Scientist: What is the starting design, and how does it sit?

Colleague: It is a 90-residue minibinder against a glyoxalase-related protein from Rubellimicrobium. Every structure and binding outcome here is computed, not measured.

Scientist: The target sequence is MIRLTDVGTTMTSHETARSREVLKTEARIWREQCQARGEPVTHGAALEAVARRHGFRDWNAACGLLPERDPAPLASGERVAGTYLGHPFEGVLVAATPLGAGQSRVTVLFDAPVNVTAGSPYAHLRQRVTATLDEDGTSPARTGNGEPHMRLRRA

The binder starts as QLQQFLQQVQQKGLTLKQAYEIVIQFAEQQAQQGNLVELWPDYNEESNPEKEKWDLEEPKVSIQEVDGRKRIDIDLTLKDGERILLRIIQ

In silico complex, binder last:
Amino acid sequence: MIRLTDVGTTMTSHETARSREVLKTEARIWREQCQARGEPVTHGAALEAVARRHGFRDWNAACGLLPERDPAPLASGERVAGTYLGHPFEGVLVAATPLGAGQSRVTVLFDAPVNVTAGSPYAHLRQRVTATLDEDGTSPARTGNGEPHMRLRRA
Amino acid sequence: QLQQFLQQVQQKGLTLKQAYEIVIQFAEQQAQQGNLVELWPDYNEESNPEKEKWDLEEPKVSIQEVDGRKRIDIDLTLKDGERILLRIIQ
Repeated sequence: MIRLTDVGTTMTSHETARSREVLKTEARIWREQCQARGEPVTHGAALEAVARRHGFRDWNAACGLLPERDPAPLASGERVAGTYLGHPFEGVLVAATPLGAGQSRVTVLFDAPVNVTAGSPYAHLRQRVTATLDEDGTSPARTGNGEPHMRLRRA
Repeated sequence: QLQQFLQQVQQKGLTLKQAYEIVIQFAEQQAQQGNLVELWPDYNEESNPEKEKWDLEEPKVSIQEVDGRKRIDIDLTLKDGERILLRIIQ
């Protein structure tokens, strides 16, 4: 039996390529897996293969379009924008705490209060809210309409 | 009606959910009477997810005349600093 099943081809979407550093790491891991199977590849061949998996013509094209390192994580004090319970906002990130597994707990102070109970006889106003976000800046929690509780991006 | 509301939210043994329902019901009653009502929770559900207890400090009520209308602010602050402001403009 050949133990050289290609387990290194856990396909990720091309839209997940964020930096040259990430692609270099993927290439190194894939090369190590190939070598463990007795199918050695050169460092350059691994980079070209990974670049093509991520939708680039070649490694040079990836280098021209990608930053060397991932963007810095969101930091306290940064301007942010998004939606909260389907309502658009702009504001300031006042806290961000990593929770592991790619998630963070964030607290946002909106520039203006958001009335989260449209249609109610009273105004239910939120200006400072806390939510858990995944690495895409989206809450796992959903409204009844399937919308995330929060979507957050740098403004 | 304000005194009855204040007695209700000061009941011993309330959970956060029970207290919030009392606050919401009062806000709806006030709105149905034609008052402008704003509810301002400064509640951090995610920052303290295990808190279930309604540990209310002494409620603070202020009454002012603003532009010919009576404005009633009811400040409901918990012992850990979490806060709900209920504003009624008659």

Colleague: The binder's first strand pairs backbone to backbone with the target's Ala123 and Leu125. Its second helix rests against the target's Pro121, Tyr122 and His124, and a loop reaches the target's Ala131 and Thr132.

Scientist: What happens with E28V in the helix and E46Y in the loop?

Colleague: Predicted affinity falls. Glu28 lies against the target's Tyr122, while Glu46 touches its Ala131 and hydrogen-bonds to its Thr132. Both acids are gone, but the variant has no reliable pose to show which matters.

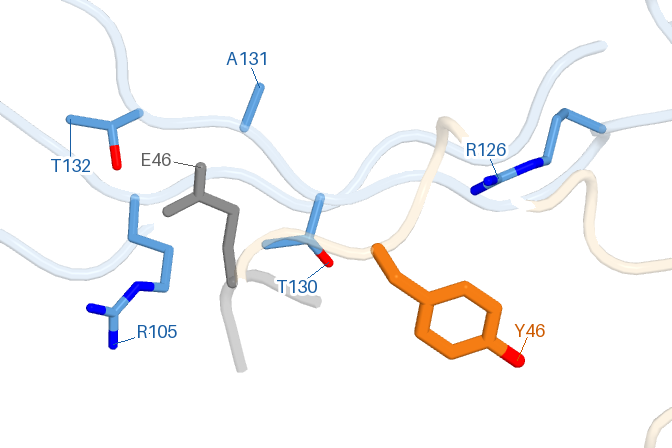
E46Y overlaid on the earlier pose, with the old side chain gray, the new one orange, and target residues including Ala131 and Thr132 blue. Each close-up shows one of several predicted models, with close polar atoms joined by dashes; the discussion ignores those that don't recur across predictions.

Scientist: And E38Y, in the first strand?

Colleague: It is predicted to bind more weakly. Glu38 leans on the target's Leu125. An aromatic ring might seem to suit a leucine, but the placement becomes uncertain, leaving the loss unexplained.

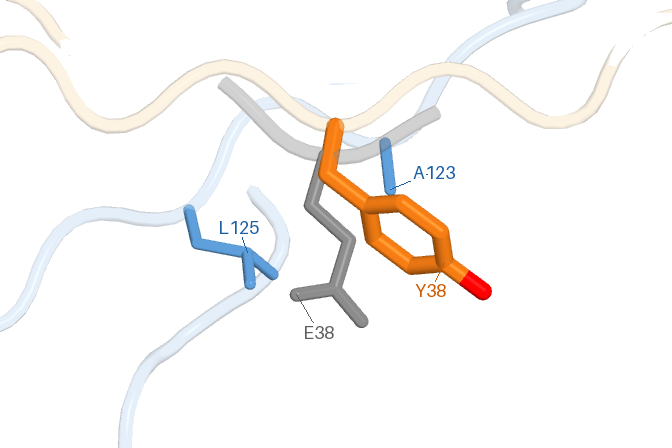
E38Y beside the target's Ala123 and Leu125.

Scientist: What about E45A with S47K, both in the loop?

Colleague: The pair is predicted to destabilize the complex. Glu45 grazes the target's Arg126, and Ser47 its Arg105 and Thr130. No dependable pose emerges, though added positive charge near arginines may be unwelcome.

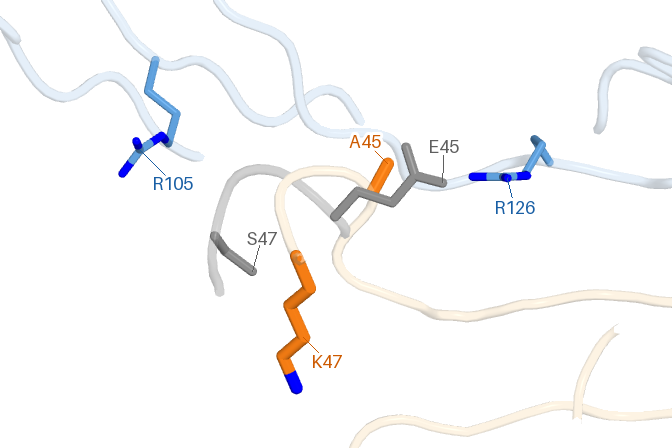
E45A and S47K overlaid on the earlier pose near the target's Arg105 and Arg126.

Scientist: E38Q with E46R?

Colleague: That is inferior by the score, and its pose is unresolved. Glutamine neutralizes the acid beside the target's Leu125, while arginine reverses the charge at its Thr132, plausibly repelling its nearby Arg105.

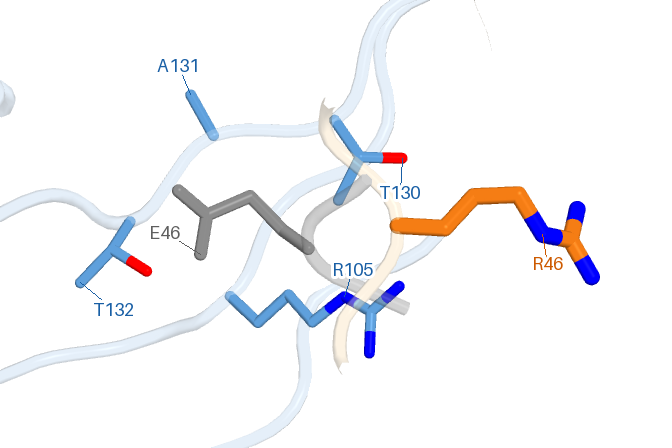
E46R with the target's Arg105, Ala131 and Thr132.

Scientist: How do E28F and V37F fare?

Colleague: Predicted affinity falls. Glu28 and Val37 both touch the target's Tyr122. Two phenylalanines might crowd it, although the geometry is too uncertain to tell.

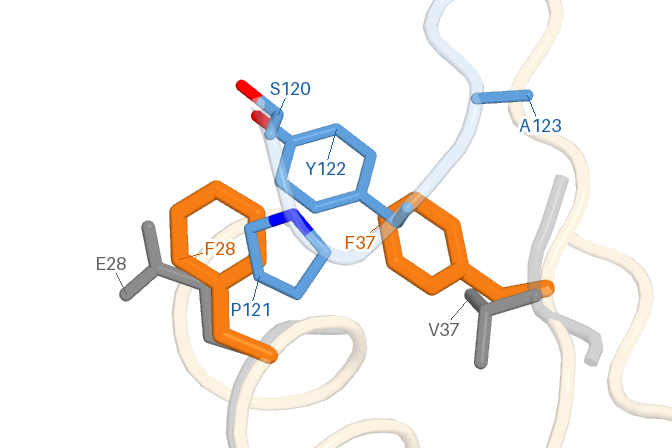
V37F and E28F overlaid on the earlier pose around the target's Tyr122.

Scientist: And W40F with E46Y?

Colleague: This variant is predicted to bind more weakly, with no trustworthy pose. Trp40 covers the target's Pro113 and Leu125, and phenylalanine offers less surface. The acid bonding to the target's Thr132 also goes, so either could be responsible.

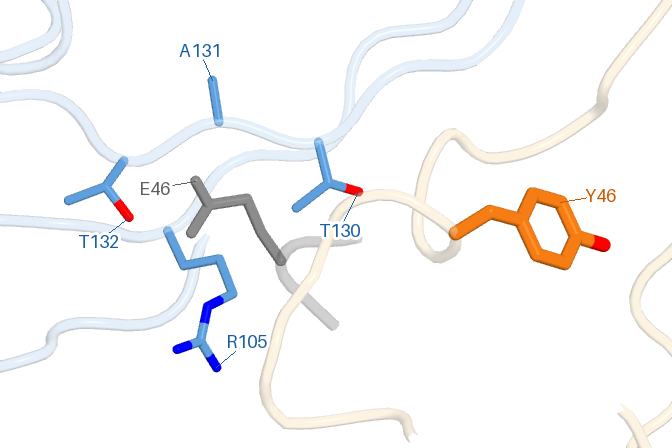
E46Y overlaid on the earlier pose near the target's Ala131 and Thr132.

Scientist: What do V37A and L39I do in the strand?

Colleague: They are predicted to stabilize the complex, giving the best design so far. Ala37 gives up valine's contact with the target's Tyr122 but keeps the backbone bond to Ala123. Ile39 retains leucine's backbone pairing and contacts with the target's Tyr122 and His124. Isoleucine's branching favors strands, which may help, but neither substitution is isolated.

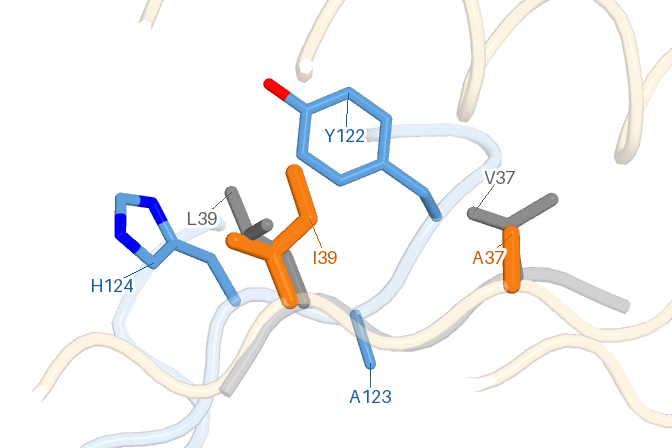
L39I and V37A against the target's Tyr122, Ala123 and His124.

Scientist: On that design, what about A27T with E46K?

Colleague: Predicted affinity falls sharply, and no clear pose remains. Ala27 lies against the target's Tyr122, where threonine may be too bulky. Glu46 by now forms a salt bridge with the target's Arg105, which lysine cannot make.

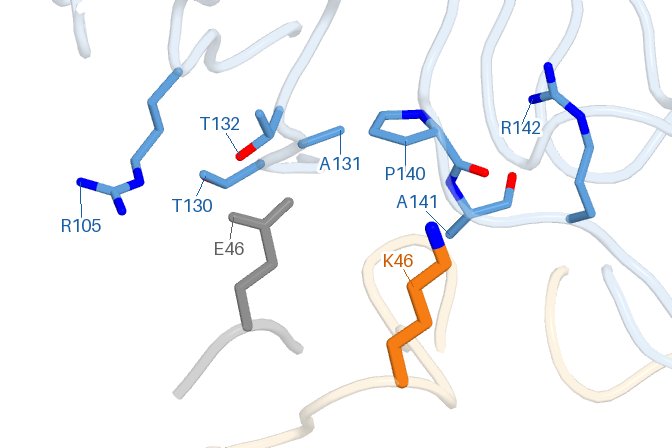
E46K overlaid on the earlier pose near the target's Arg105 and Thr132.

Scientist: Y20R with I39L?

Colleague: It is far inferior by the score, without a credible pose. Tyr20 touches and hydrogen-bonds to the target's His124, which Ile39 also contacts. Leucine makes the same contacts in the starting design, so I suspect the lost aromatic ring, without proof.

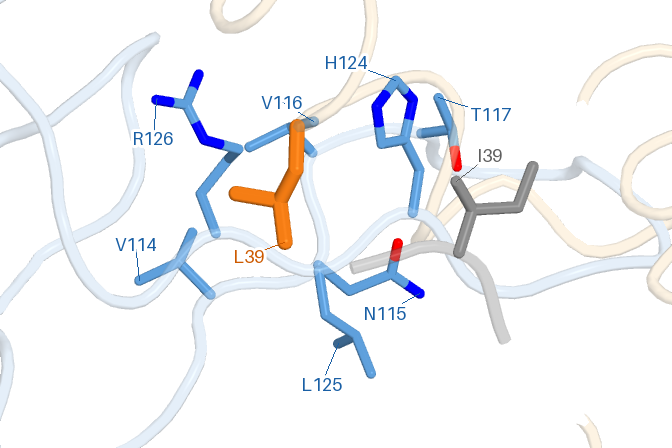
I39L overlaid on the earlier pose near the target's His124 and Leu125.

Scientist: What about E46D with T77S, in the third strand?

Colleague: This is predicted to bind much more tightly and becomes the best design so far. Asp46 keeps the salt bridge to the target's Arg105 and a bond to Thr132, but leaves Ala131. The binder's Tyr43 now touches the target's Arg126 and pairs with the backbone of Arg128 and Thr130, although Tyr20 loses its bond to His124. Position 77 makes no lasting target contact either way.

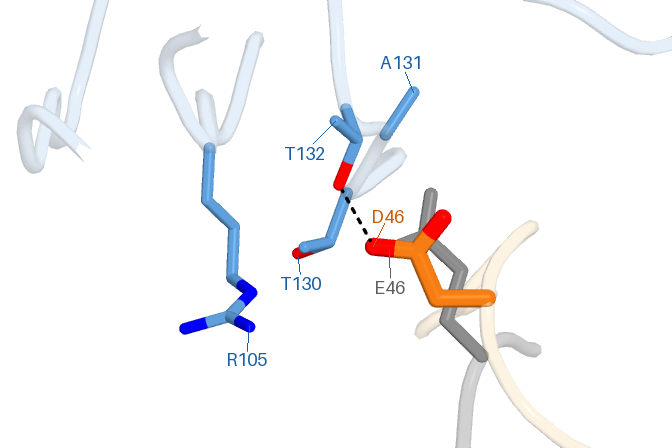
E46D with the target's Arg105, Ala131 and Thr132.

Scientist: And D46E alone, keeping Ser77?

Colleague: Predicted affinity falls steeply. Glutamate touches the target's Ala131 and bonds to Thr132, but misses Arg105. The binder's Tyr20 regains its hydrogen bond, while Tyr43 loses its new contacts. This isolates position 46: the shorter acid apparently lets the strands pair further.

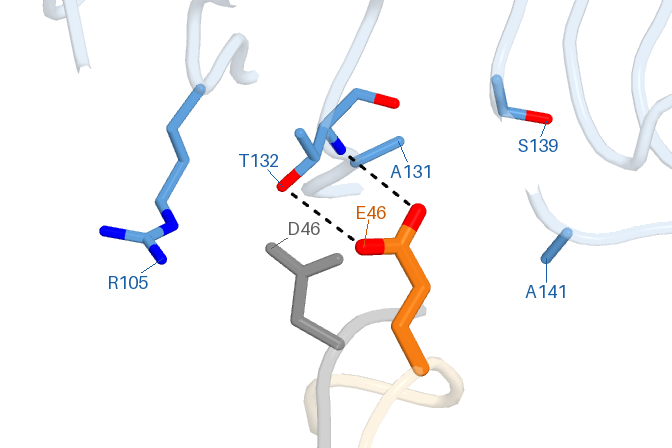
D46E with the target's Arg105, Ala131 and Thr132.

Scientist: E28S with D46V?

Colleague: They are predicted to destabilize the complex greatly, and the pose is indeterminate. Serine offers the target's Tyr122 less surface, and valine's side chain can neither pair with its Arg105 nor hydrogen-bond to its Thr132.

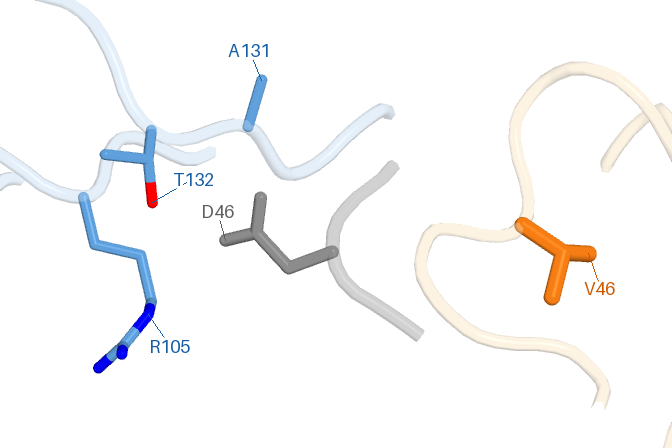
D46V overlaid on the earlier pose near the target's Arg105 and Thr132.

Scientist: How about E45P with D46E?

Colleague: That is far inferior by the score. In the best design so far, Glu45 hydrogen-bonds to the target's Tyr84 and His149, forms a salt bridge with Arg126, and pairs with Thr130's backbone. Proline, lacking both the acid and a backbone NH, keeps none of this. Glu46 again misses the target's Arg105 and is costly alone, so proline's share is unclear.

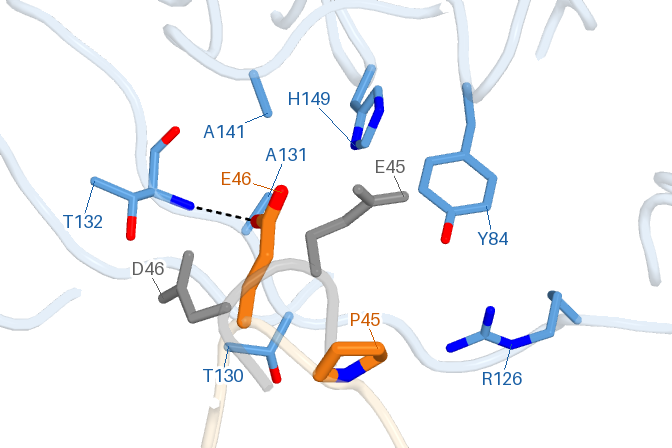
D46E and E45P among the target's Tyr84, Arg126, Thr130, Thr132 and His149.

Scientist: And E38Q with N44G, both in the first strand?

Colleague: Predicted affinity falls a long way. Gln38 still touches the target's Leu125, but Gly44 loses asparagine's contact with Thr130, and the binder's Asp42 and Tyr43 let go of the target's Arg128. Flexible glycine may loosen the strand, though glutamine could contribute.

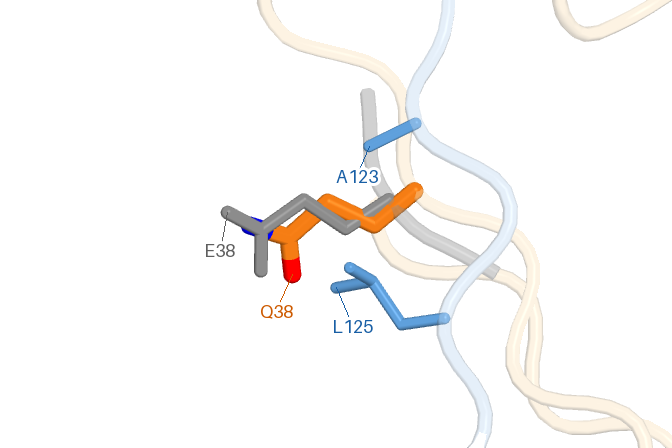
E38Q beside the target's Ala123 and Leu125.

Scientist: E38A with D46E?

Colleague: This is predicted to bind much more weakly, with no settled pose. Alanine offers the target's Leu125 less surface, but lengthening the acid at Arg105 could explain the loss by itself.

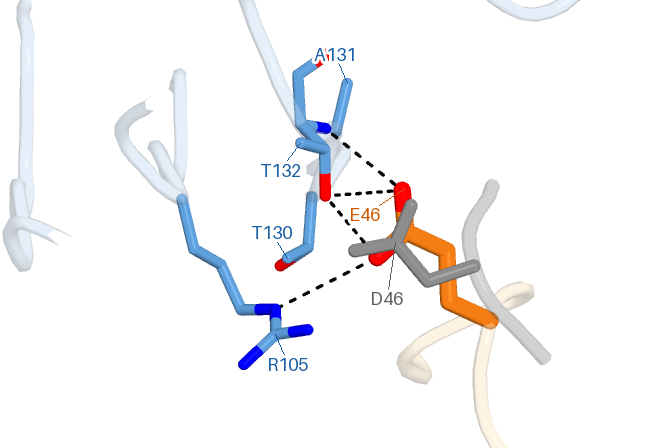
D46E with the target's Arg105, Ala131 and Thr132.

Scientist: What does A37Q do?

Colleague: It is predicted to destabilize the complex greatly. The backbone bond to the target's Ala123 survives, but the binder's Ile24 and Glu28 lose the target's Tyr122, which Leu36 now touches. The longer side chain seems to disturb how that ring meets the helix.

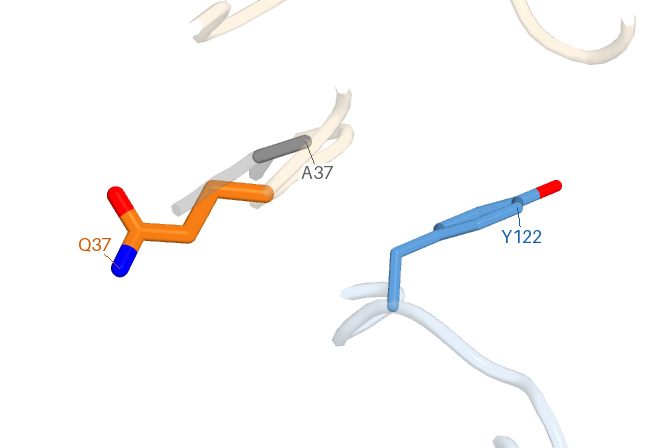
A37Q beside the target's Tyr122.

Scientist: And E28K with E45K?

Colleague: Predicted affinity falls sharply. Lys28 still lies against the target's Tyr122, but Lys45 merely brushes Thr130, losing glutamate's bonds to Tyr84, Arg126 and His149. The backbone pairing of the binder's Tyr43 goes too. That points toward position 45, without isolating it.

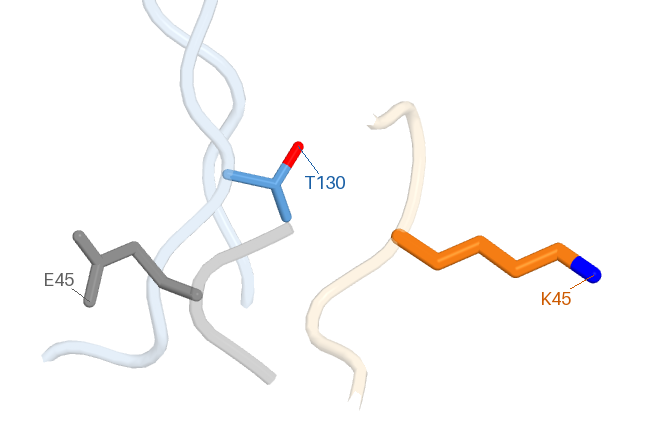
E45K near the target's Thr130, with the old binder overlaid on the new pose.

Scientist: What about P41D, in the first strand?

Colleague: It is superior by the score and is carried forward. Proline only touches the target's His124. Aspartate also hydrogen-bonds to it, pairs with Leu125's backbone, and forms a salt bridge with Arg126, which the binder's Glu45 gives up. Gaining a backbone NH and a charge probably both help.

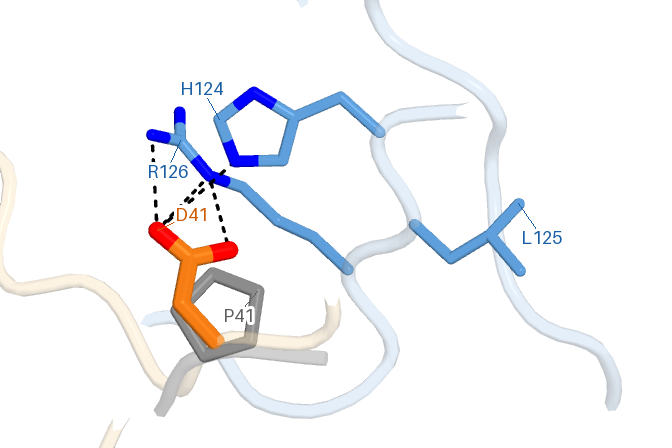
P41D with the target's His124, Leu125 and Arg126.

Scientist: Which design is best overall?

Colleague: That one, carrying V37A, L39I, P41D, E46D and T77S. It has a confidently modelled interface and is predicted to bind much more tightly than the start.

Its sequence is QLQQFLQQVQQKGLTLKQAYEIVIQFAEQQAQQGNLAEIWDDYNEDSNPEKEKWDLEEPKVSIQEVDGRKRIDIDLSLKDGERILLRIIQ

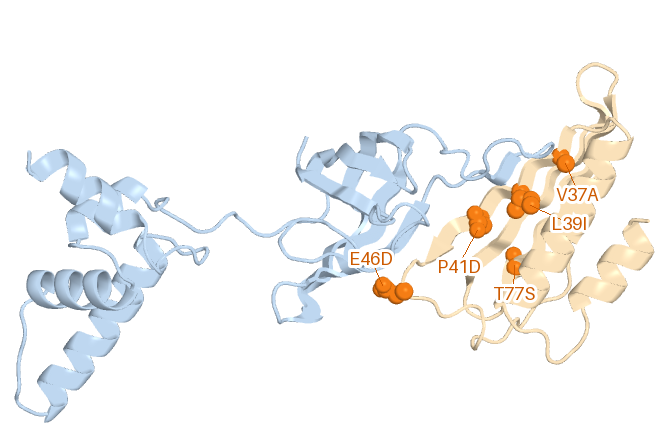
The final complex, with the target pale blue, the binder pale orange, and side chains that differ from the start as orange spheres.

Scientist: So what does this target want from a binder?

Colleague: The predictions favor a strand pairing with the target's backbone from Ala123 to Thr130, through binder positions 37, 39, 41, 43 and 45. Single substitutions support a small residue at 37 and aspartates at 41 and 46, facing the target's Arg126 and Arg105.

With less certainty, they favor keeping Glu45 for the target's Tyr84 and His149, Asn44 for Thr130, and Glu38 beside Leu125. The binder's Tyr20, Ile24, Ala27, Glu28 and Ile39 fit around the target's Tyr122 and His124, while Trp40 covers its Pro113 and Leu125.

They disfavor bulk at 37, tyrosine at 38, proline at 41 and the longer acid at 46. Variants with glycine at 44 or positive charge at 45 to 47 also fare worse, though always alongside another substitution.